# Nanobody mutations against the bacterial GemA protein

The target, GemA: MATPAQIKKIHALKGAMGMEETEYRKLLADPPFKVKSSTKLSTPKADELIKDLEEKAVAMGVWEKRKPARRAKTATKLADDEQSKLIRYLWFQLHETGKVKNPAESALLAYVKRMSGVARLEWLEVKKASKVIEAMKKWLGR

The starting nanobody, numbered sequentially along its chain: DVQLQESGGGLVQAGGSLRLSCAASGSGGIILEWGWWRQAPGKEREFVARIIANEVTQLADSVKGRFTISIDSAENTLALQMNRLKPEDTAVYYCFAISSRYYWGQGTQVTVSS

Computed backbone of the complex, before any changes:
Amino acid sequence: MATPAQIKKIHALKGAMGMEETEYRKLLADPPFKVKSSTKLSTPKADELIKDLEEKAVAMGVWEKRKPARRAKTATKLADDEQSKLIRYLWFQLHETGKVKNPAESALLAYVKRMSGVARLEWLEVKKASKVIEAMKKWLGR
Amino acid sequence: DVQLQESGGGLVQAGGSLRLSCAASGSGGIILEWGWWRQAPGKEREFVARIIANEVTQLADSVKGRFTISIDSAENTLALQMNRLKPEDTAVYYCFAISSRYYWGQGTQVTVSS
């Protein structure tokens, strides 16, 4: 059975690639996998799926393949600390100018989840974080 | 670290205009906000104008309609256009920026004579 770590990585790759649910289910249902869910994969088949998804994600430019441990480490790019700082600062300013009534982090995260579908700022893709920032700038400027 | 350098201050007659500039250098992070404070002798600091996220401008009520704030992103400079100056605008004008920290420039003197 696929390990929790393998399942987590499969879902991260699916998310990074923006893979639609119908495409993902077809990938799982077709040979060589022939399963309805990634939780039903054997450990070797889960590794095979991870390799396939990583190769595609690297070709798409949304993933960096890990090298043997002795090489330099390049982090995978999601929204960085600067975009997250800007989103939090814009939320603070929206509250200070009376456009937001609840300044709490939980309210910001609820707004971000409605706008982007993700629950954590650090997990926003760069493009989605930019869209959230632009929406907040327009709101602040009204 | 961010270093801020003001320029463009000086002596001007009431009703005149000045343009202040603030050059930012050494920035290693995003600027969340930058703008201008001023301080006249014997008075507390007074907010003048700011730009949030390089786009959203706010001005103090005392300068609305007379002052304009802008960014030249190619030159990495902040500008304050000051028109219809009054003796009450006499102060040292400080550029400030907020990023990882709060940064201040050394200030530039603006003196408006009657």
């Amino acid at each position: 059975m696929a390990t929790p770590a393998q399942i987590k990585k499969i879902h991260a790759l699916k998310g990074a690639m923006g893979m639609e649910e119908t495409e993902y289910r077809k990938l799982l249902a077709d040979p060589p996998f022939k399963v309805k869910s990634s939780t039903k994969l054997s450990t070797p088949k889960a590794d095979e799926l991870i390799k396939d998804l990583e190769e595609k994600a690297v070709a798409m430019g949304v993933w960096e393949k890990r090298k043997p441990a002795r090489r330099a480490k390049t982090a995978t790019k999601l929204a960085d600390d600067e975009q997250s700082k800007l989103i939090r600062y814009l939320w603070f300013q929206l509250h200070e100018t009376g456009k937001v009534k609840n300044p709490a982090e939980s309210a910001l995260l609820a707004y971000v989840k409605r706008m982007s579908g993700v629950a954590r700022l650090e997990w926003l893709e760069v493009k989605k974080a930019s869209k959230v920032i632009e929406a907040m700038k327009k709101w602040l400027g009204r | 670290d961010v270093q801020l350098q003001e320029s463009g201050g000086g002596l001007v007659q009431a009703g005149g205009s000045l343009r202040l500039s603030c050059a930012a250098s050494g920035s290693g992070g995003i600027i969340l906000e930058w703008g201008w404070w001023r301080q006249a002798p014997g008075k507390e600091r007074e907010f003048v104008a700011r730009i949030i996220a390089n786009e959203v401008t706010q001005l103090a009520d005392s300068v609305k309609g007379r002052f304009t704030i802008s960014i030249d992103s190619a030159e990495n400079t902040l500008a304050l256009q000051m028109n219809r100056l009054k003796p009450e605008d006499t102060a040292v004008y400080y550029c400030f920026a907020i990023s990882s920290r709060y940064y201040w420039g050394q200030g530039t003197q603006v003196t408006v004579s009657s």

All structures and outcomes here are predictions from a model, and none has been checked by experiment.

1. What happens when I30V/I52V/I98T shortens an isoleucine in each of the nanobody's three binding loops? The variant underperforms in silico, so the starting design remains the baseline. There, Ile30 in CDR1 rests against GemA's Glu82 and Leu86, Ile52 in CDR2 sits among its Tyr89, Gln93 and Leu140, and Ile98 in CDR3 grazes its Tyr89. The variant cannot be placed reliably on the target. Smaller side chains may leave this helical surface poorly covered, but no single mutation can be blamed.

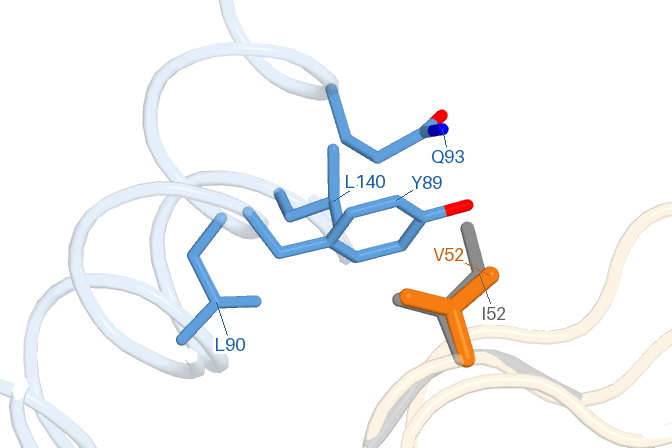
The nanobody's I52V mutation, with the old side chain in gray, the new one in orange and GemA's Tyr89, Leu90, Gln93 and Leu140 in blue. The close-ups each come from a single predicted structure, whose polar contacts are dashed; the text counts only contacts that most of the models share.

2. How does L32F/R50Y/I52L, which brings aromatic rings into CDR1 and CDR2, compare with the baseline? It is predicted to impair binding and is dropped. The nanobody's Leu32 lies against GemA's Leu86 and Tyr89, while its Arg50 forms a hydrogen bond with GemA's Gln93. No dependable complex emerges for the variant. Rigid rings may fit less well than the flexible chains they replace, and leucine at position 52 branches differently from isoleucine despite being the same size.

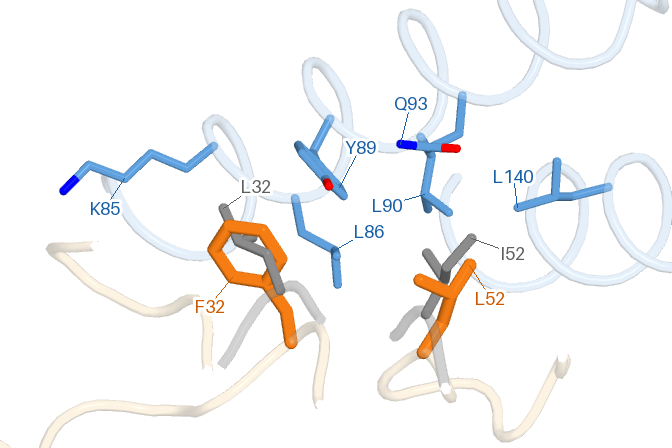
L32F and I52L, shown with GemA's Leu86, Tyr89, Gln93 and Leu140.

3. What is the effect of E55D/V56T, two conservative mutations in CDR2? By the model, this nanobody is less likely to bind, and the baseline stands. Its Glu55 makes a salt bridge with GemA's Lys137, and its Val56 nestles against that lysine and the target's Leu140. Aspartate keeps the charge with a shorter reach, while threonine keeps valine's shape but trades a methyl for a hydroxyl. A polar group may be unwelcome on this greasy patch, although the variant's own contacts are too uncertain to confirm it.

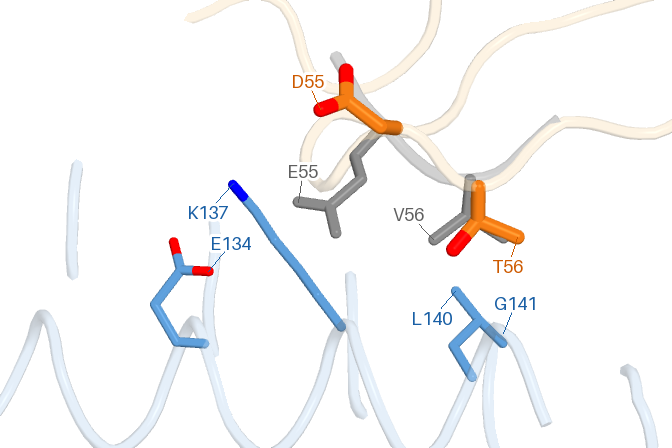
E55D and V56T, shown with GemA's Glu134, Lys137 and Leu140.

4. Does I30K/L32R/E55A/V56I, which makes the nanobody more positive, help or hurt? It is expected to hurt and is not kept. Lysine at position 30 could in principle pair with GemA's Glu82, but the model finds no convincing way to dock the variant. Both CDR1 mutations put a charge where a hydrophobic side chain had covered the target's Leu86, which is a plausible cost. In CDR2, alanine also gives up the salt bridge to GemA's Lys137.

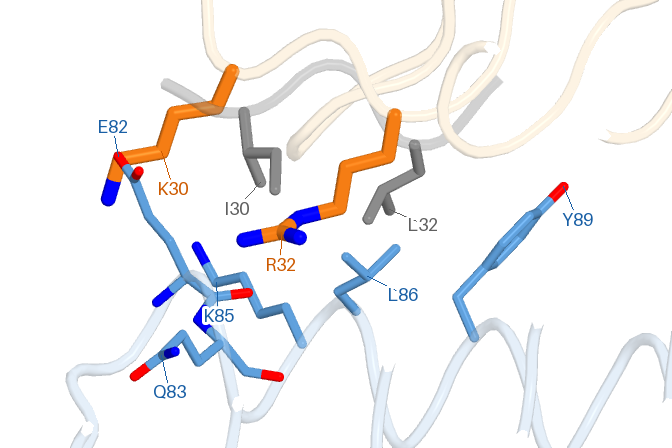
I30K and L32R, shown with GemA's Glu82, Lys85, Leu86 and Tyr89.

5. How does the nanobody fare with I30V/E33N/R50T/V56I, spread over CDR1 and CDR2? The combination is predicted to be damaging, leaving the baseline unchanged. The nanobody's Glu33 both leans on GemA's Tyr89 and hydrogen-bonds to it, and its Arg50 reaches GemA's Gln93. Asparagine and threonine can also form hydrogen bonds, but they are shorter and uncharged and may fail to reach these partners. This remains an inference, since the variant's position on the target is unresolved.

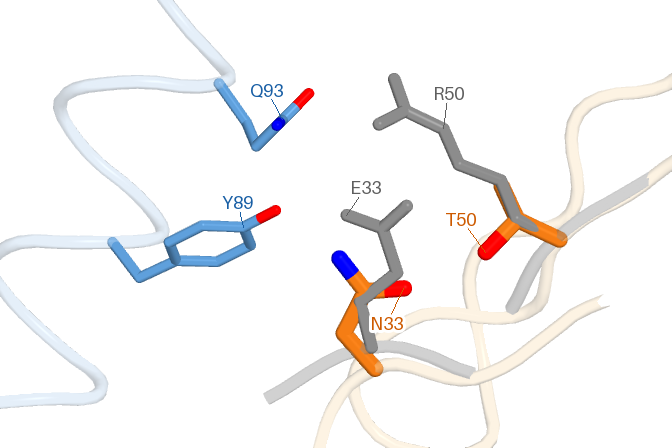
E33N and R50T, shown with GemA's Tyr89 and Gln93.

6. What follows from G29W/I52L/Q58R, with one mutation in CDR1 and two in CDR2? The design underperforms the baseline in silico and is set aside. The nanobody's Gly29 and Gln58 only brush GemA, at Glu82 and Thr97 respectively. Larger side chains might extend those edges of the interface, yet no trustworthy complex results. Leucine at position 52 is shared with round 2, which makes it a suspect, though it has company in both rounds.

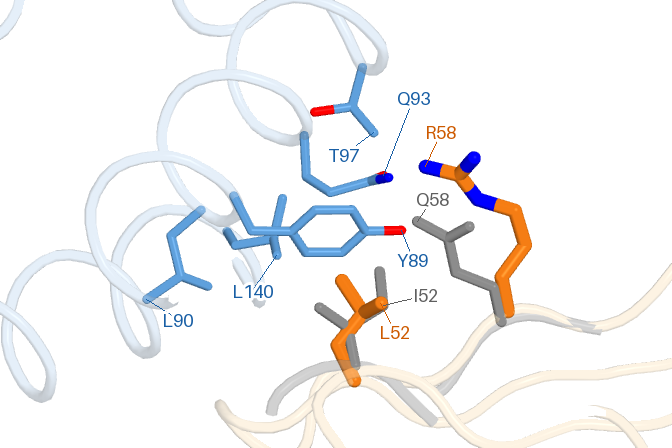
I52L and Q58R, shown with GemA's Tyr89, Gln93, Thr97 and Leu140.

7. What does the model make of I30L/E55S/I98V, with one mutation in each loop? It is predicted to improve binding and becomes the baseline. The nanobody's Leu30 keeps the contact with GemA's Glu82 but not with its Leu86, and Val98 settles against the target's Tyr89, which isoleucine had only grazed. The new Ser55 gives up the salt bridge and scarcely meets GemA's Lys137, but it also removes a negative charge from beside the target's Glu134. Less repulsion and a closer fit at the tyrosine could both contribute.

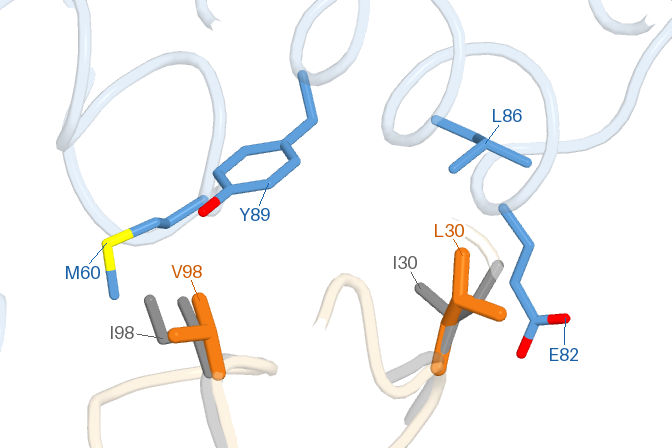
I30L and I98V, shown with GemA's Glu82, Leu86 and Tyr89.

8. What comes of placing two aspartates in CDR1 with G28D/E33D? The pair is predicted to be advantageous, and both are carried forward. The nanobody's position 28 has no lasting contact before or after. Its Glu33, which in the baseline hydrogen-bonds to GemA's Tyr89 and Gln93, gives way to an aspartate that bonds to and rests on Tyr89 alone. Elsewhere, the nanobody's Leu30 gains contact with GemA's Leu86, while its Ala53 loses a backbone hydrogen bond to GemA's Lys137. The shorter acid may let CDR1 sit more snugly, even at the price of hydrogen bonds.

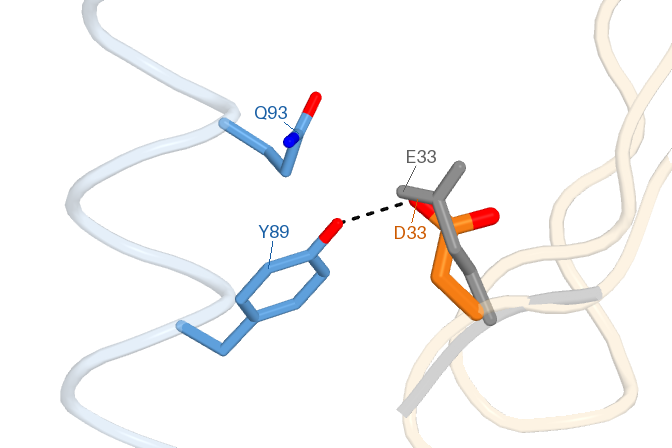
E33D, shown with GemA's Tyr89 and Gln93.

9. How does W34F/N54G/T57I, in CDR1 and CDR2, affect the design? It outperforms the baseline in silico and takes its place. None of these nanobody positions touches GemA consistently, with either the old or the new residue, so direct contacts do not explain the result. The backbone hydrogen bond between the nanobody's Ala53 and GemA's Lys137 does return. A flexible glycine next door might help the loop make that bond, but its effect cannot be separated from those of the other two mutations.

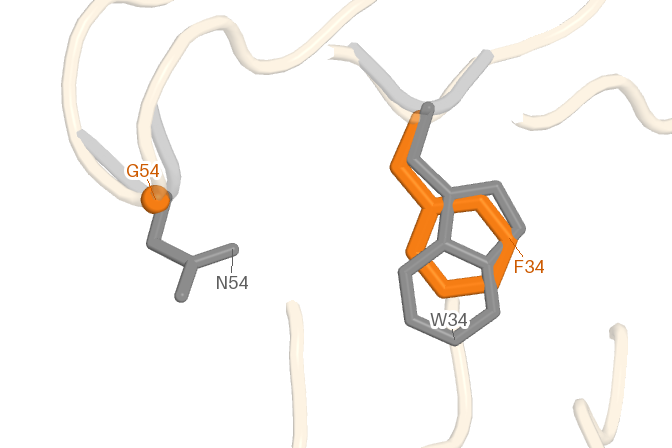
W34F and N54G, with no GemA residue near enough to be drawn.

10. What happens when R50Y/I52G/V56W/V98I redistributes bulk across CDR2 and restores isoleucine in CDR3? Binding is predicted to be severely impaired, and the round 9 design stays as the baseline. The mutations remove the arginine that bonds to GemA's Gln93, strip away the side chain lying between its Tyr89 and Leu140, and put a large ring where valine met its Lys137. They also undo the valine against the target's Tyr89. The model cannot settle on a bound arrangement, perhaps because so much of the interface changes at once.

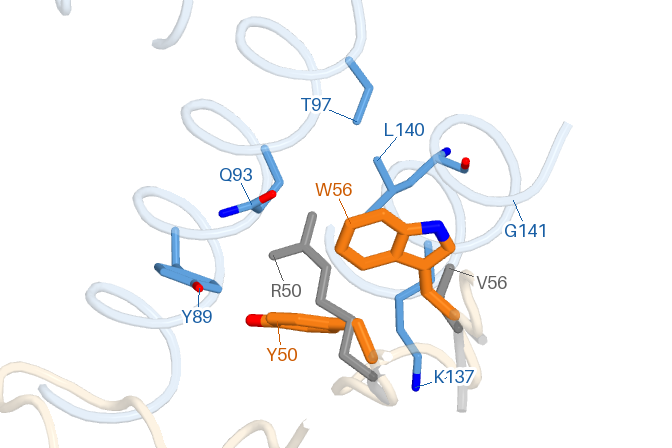
R50Y and V56W, shown with GemA's Tyr89, Gln93, Lys137 and Leu140.

11. Is the nanobody more or less likely to bind with L32I/I52P/Y102N, which touches all three loops? It is far less likely to bind, by the model, and is discarded. The baseline's Leu32 and Ile52 both press on GemA's Tyr89, which its Tyr102 only skims. Isoleucine branches closer to the backbone than leucine does, and proline restricts the backbone while offering less reach. Either could spoil the fit around the target's tyrosine, although there is no credible complex to inspect.

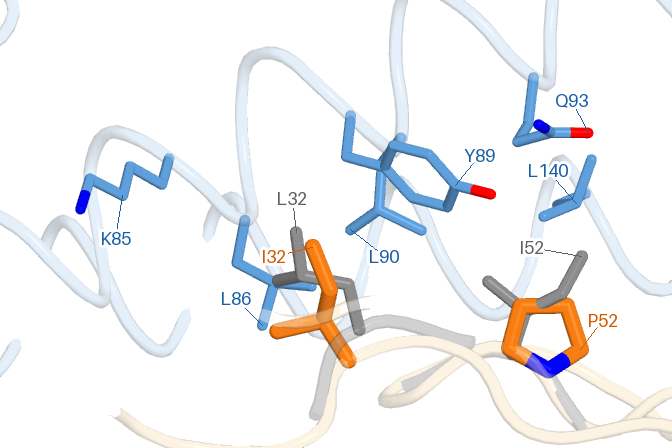
L32I and I52P, shown with GemA's Leu86, Tyr89, Gln93 and Leu140.

12. What is the result of enlarging three CDR2 side chains with A53N/S55L/Q58Y? This is expected to hurt a great deal, so the baseline is retained. There, Ala53 lies against GemA's Leu86 and Lys137, and both its backbone and the nanobody's Ser55 hydrogen-bond to that lysine. The nanobody's Gln58 just reaches the target's Thr97 and Leu140. The variant has no well-defined placement, but leucine lacks serine's hydroxyl, and larger residues at positions 53 and 55 may hold the loop away from the lysine.

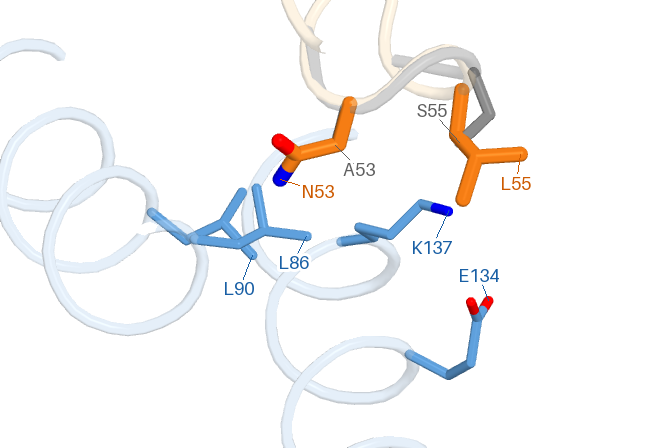
A53N and S55L, shown with GemA's Leu86, Leu90, Glu134 and Lys137.

13. How does L30I/G54N/S55E/S99D fare, restoring three starting residues and adding an acid to CDR3? It underperforms in silico and is not adopted. The nanobody shifts on the target, and its Ile30 only grazes GemA's Glu82, whereas leucine had covered both Glu82 and Leu86. Its Glu55 replaces serine's hydrogen bond with a salt bridge to GemA's Lys137, but again sits near the like-charged Glu134 of the target. Nanobody positions 54 and 99 make no steady contact. As in round 7, the salt bridge belongs to the less favored design, suggesting that the neighboring acid offsets its value.

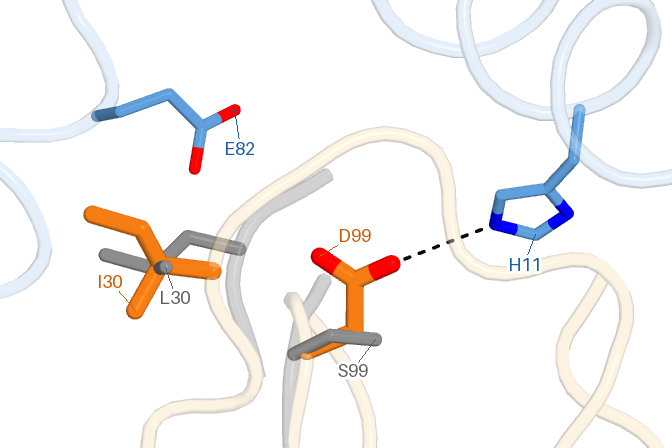
L30I and S99D, shown with GemA's His11 and Glu82.

14. What does L30F/R50K/S55T do, given that each residue stays within its broad chemical class? It is predicted to be highly damaging, and the baseline holds. With no reliable complex, the reasons are tentative. Phenylalanine may be too bulky for the CDR1 contact with GemA's Glu82 and Leu86. In CDR2, lysine keeps the charge but lacks the reach and forked tip of the arginine that bonds to GemA's Gln93, while threonine adds a methyl where serine meets the target's Lys137.

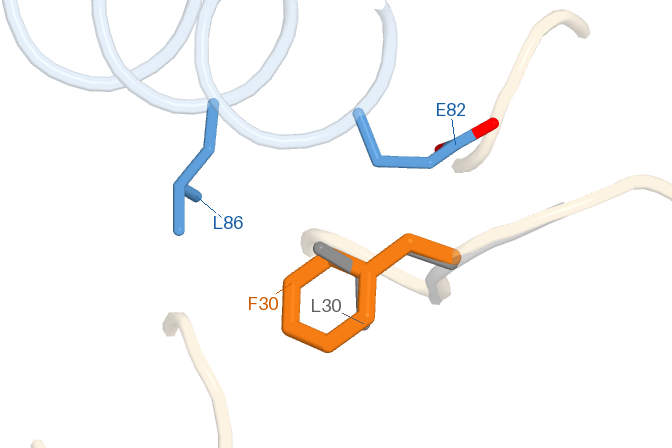
L30F, shown with GemA's Glu82 and Leu86.

15. Where does L30G/R50S/S55R/V56P, in CDR1 and CDR2, leave the design? It falls far behind the baseline in silico and is rejected. Glycine removes the side chain covering GemA's Glu82 and Leu86, and serine is probably too short to reach its Gln93. Arginine at position 55 would bring a positive charge toward the target's Lys137, and proline could distort the loop where valine lay on the target's Leu140. Any of these might explain why the model finds no clear binding mode.

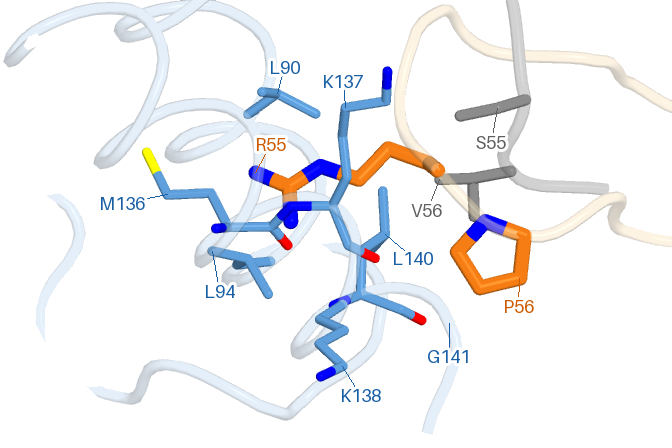
S55R and V56P, shown with GemA's Lys137, Lys138, Leu140 and Gly141.

16. What is the effect of A53G/S99I/S100D/Y102R, which trims CDR2 and rewrites part of CDR3? It is predicted to improve binding and becomes the baseline. The nanobody's Gly53 loses alanine's packing against GemA's Leu86 and Lys137 but keeps the backbone hydrogen bond to the lysine. Its positions 99 and 100 still have no lasting contact, and Arg102 skims the target's Tyr89 as tyrosine did. The contacts do not account for the gain, which may come from loop shape or flexibility.

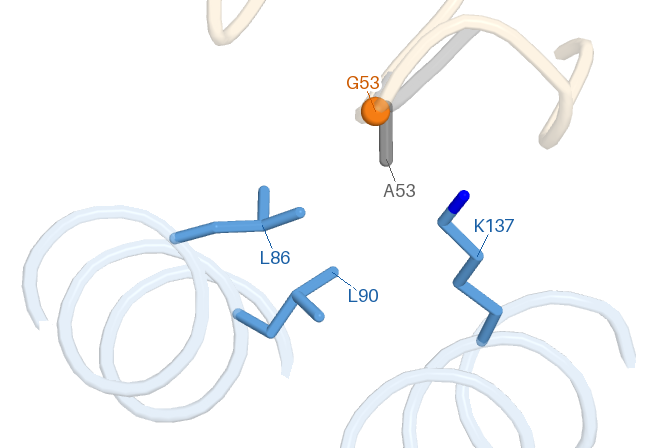
A53G, shown with GemA's Leu86, Leu90 and Lys137.

The best design overall is that of round 16, which also carries the mutations from rounds 7, 8 and 9. It far outperforms the starting nanobody in silico, although confidence in its predicted interface is only moderate.

Its sequence is: DVQLQESGGGLVQAGGSLRLSCAASGSDGLILDFGWWRQAPGKEREFVARIIGGSVIQLADSVKGRFTISIDSAENTLALQMNRLKPEDTAVYYCFAVIDRRYWGQGTQVTVSS

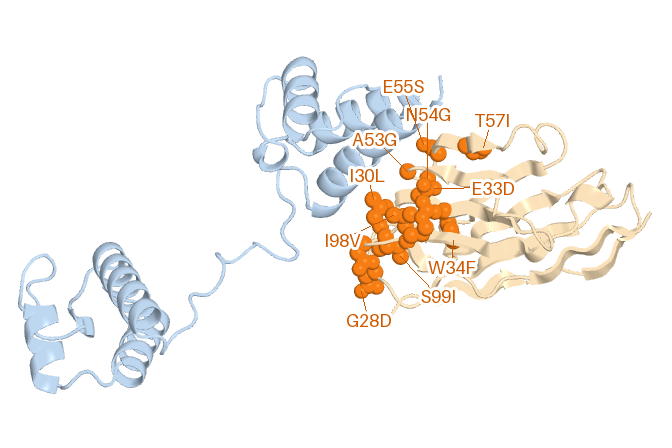
The whole final complex, with GemA in pale blue, the nanobody in pale orange and the side chains that differ from the start as orange spheres.

Against GemA, the predictions favor medium-sized aliphatic side chains laid over the target's helices. The nanobody's Leu32, Ile52 and Val98 gather around GemA's Tyr89, with Leu32 also reaching the target's Leu86 and Ile52 its Leu140. On the flanks, the nanobody's Leu30 meets GemA's Glu82, and its Val56 meets GemA's Lys137 and Leu140. The favored polar partners are a short acid at position 33 for the target's Tyr89, arginine at 50 for its Gln93, and small residues at 53 and 55, where a glycine backbone and a serine bond to its Lys137.

The predictions argue against charges or aromatic rings at nanobody positions 30 and 32, against replacing Arg50, Ile52 or Val56, and against bulk at 53 or 55. An acid at 55 also looks unfavorable, since its salt bridge comes with GemA's Glu134 close by. Because every round changes several residues together, these preferences are firmer as a pattern than for any one mutation.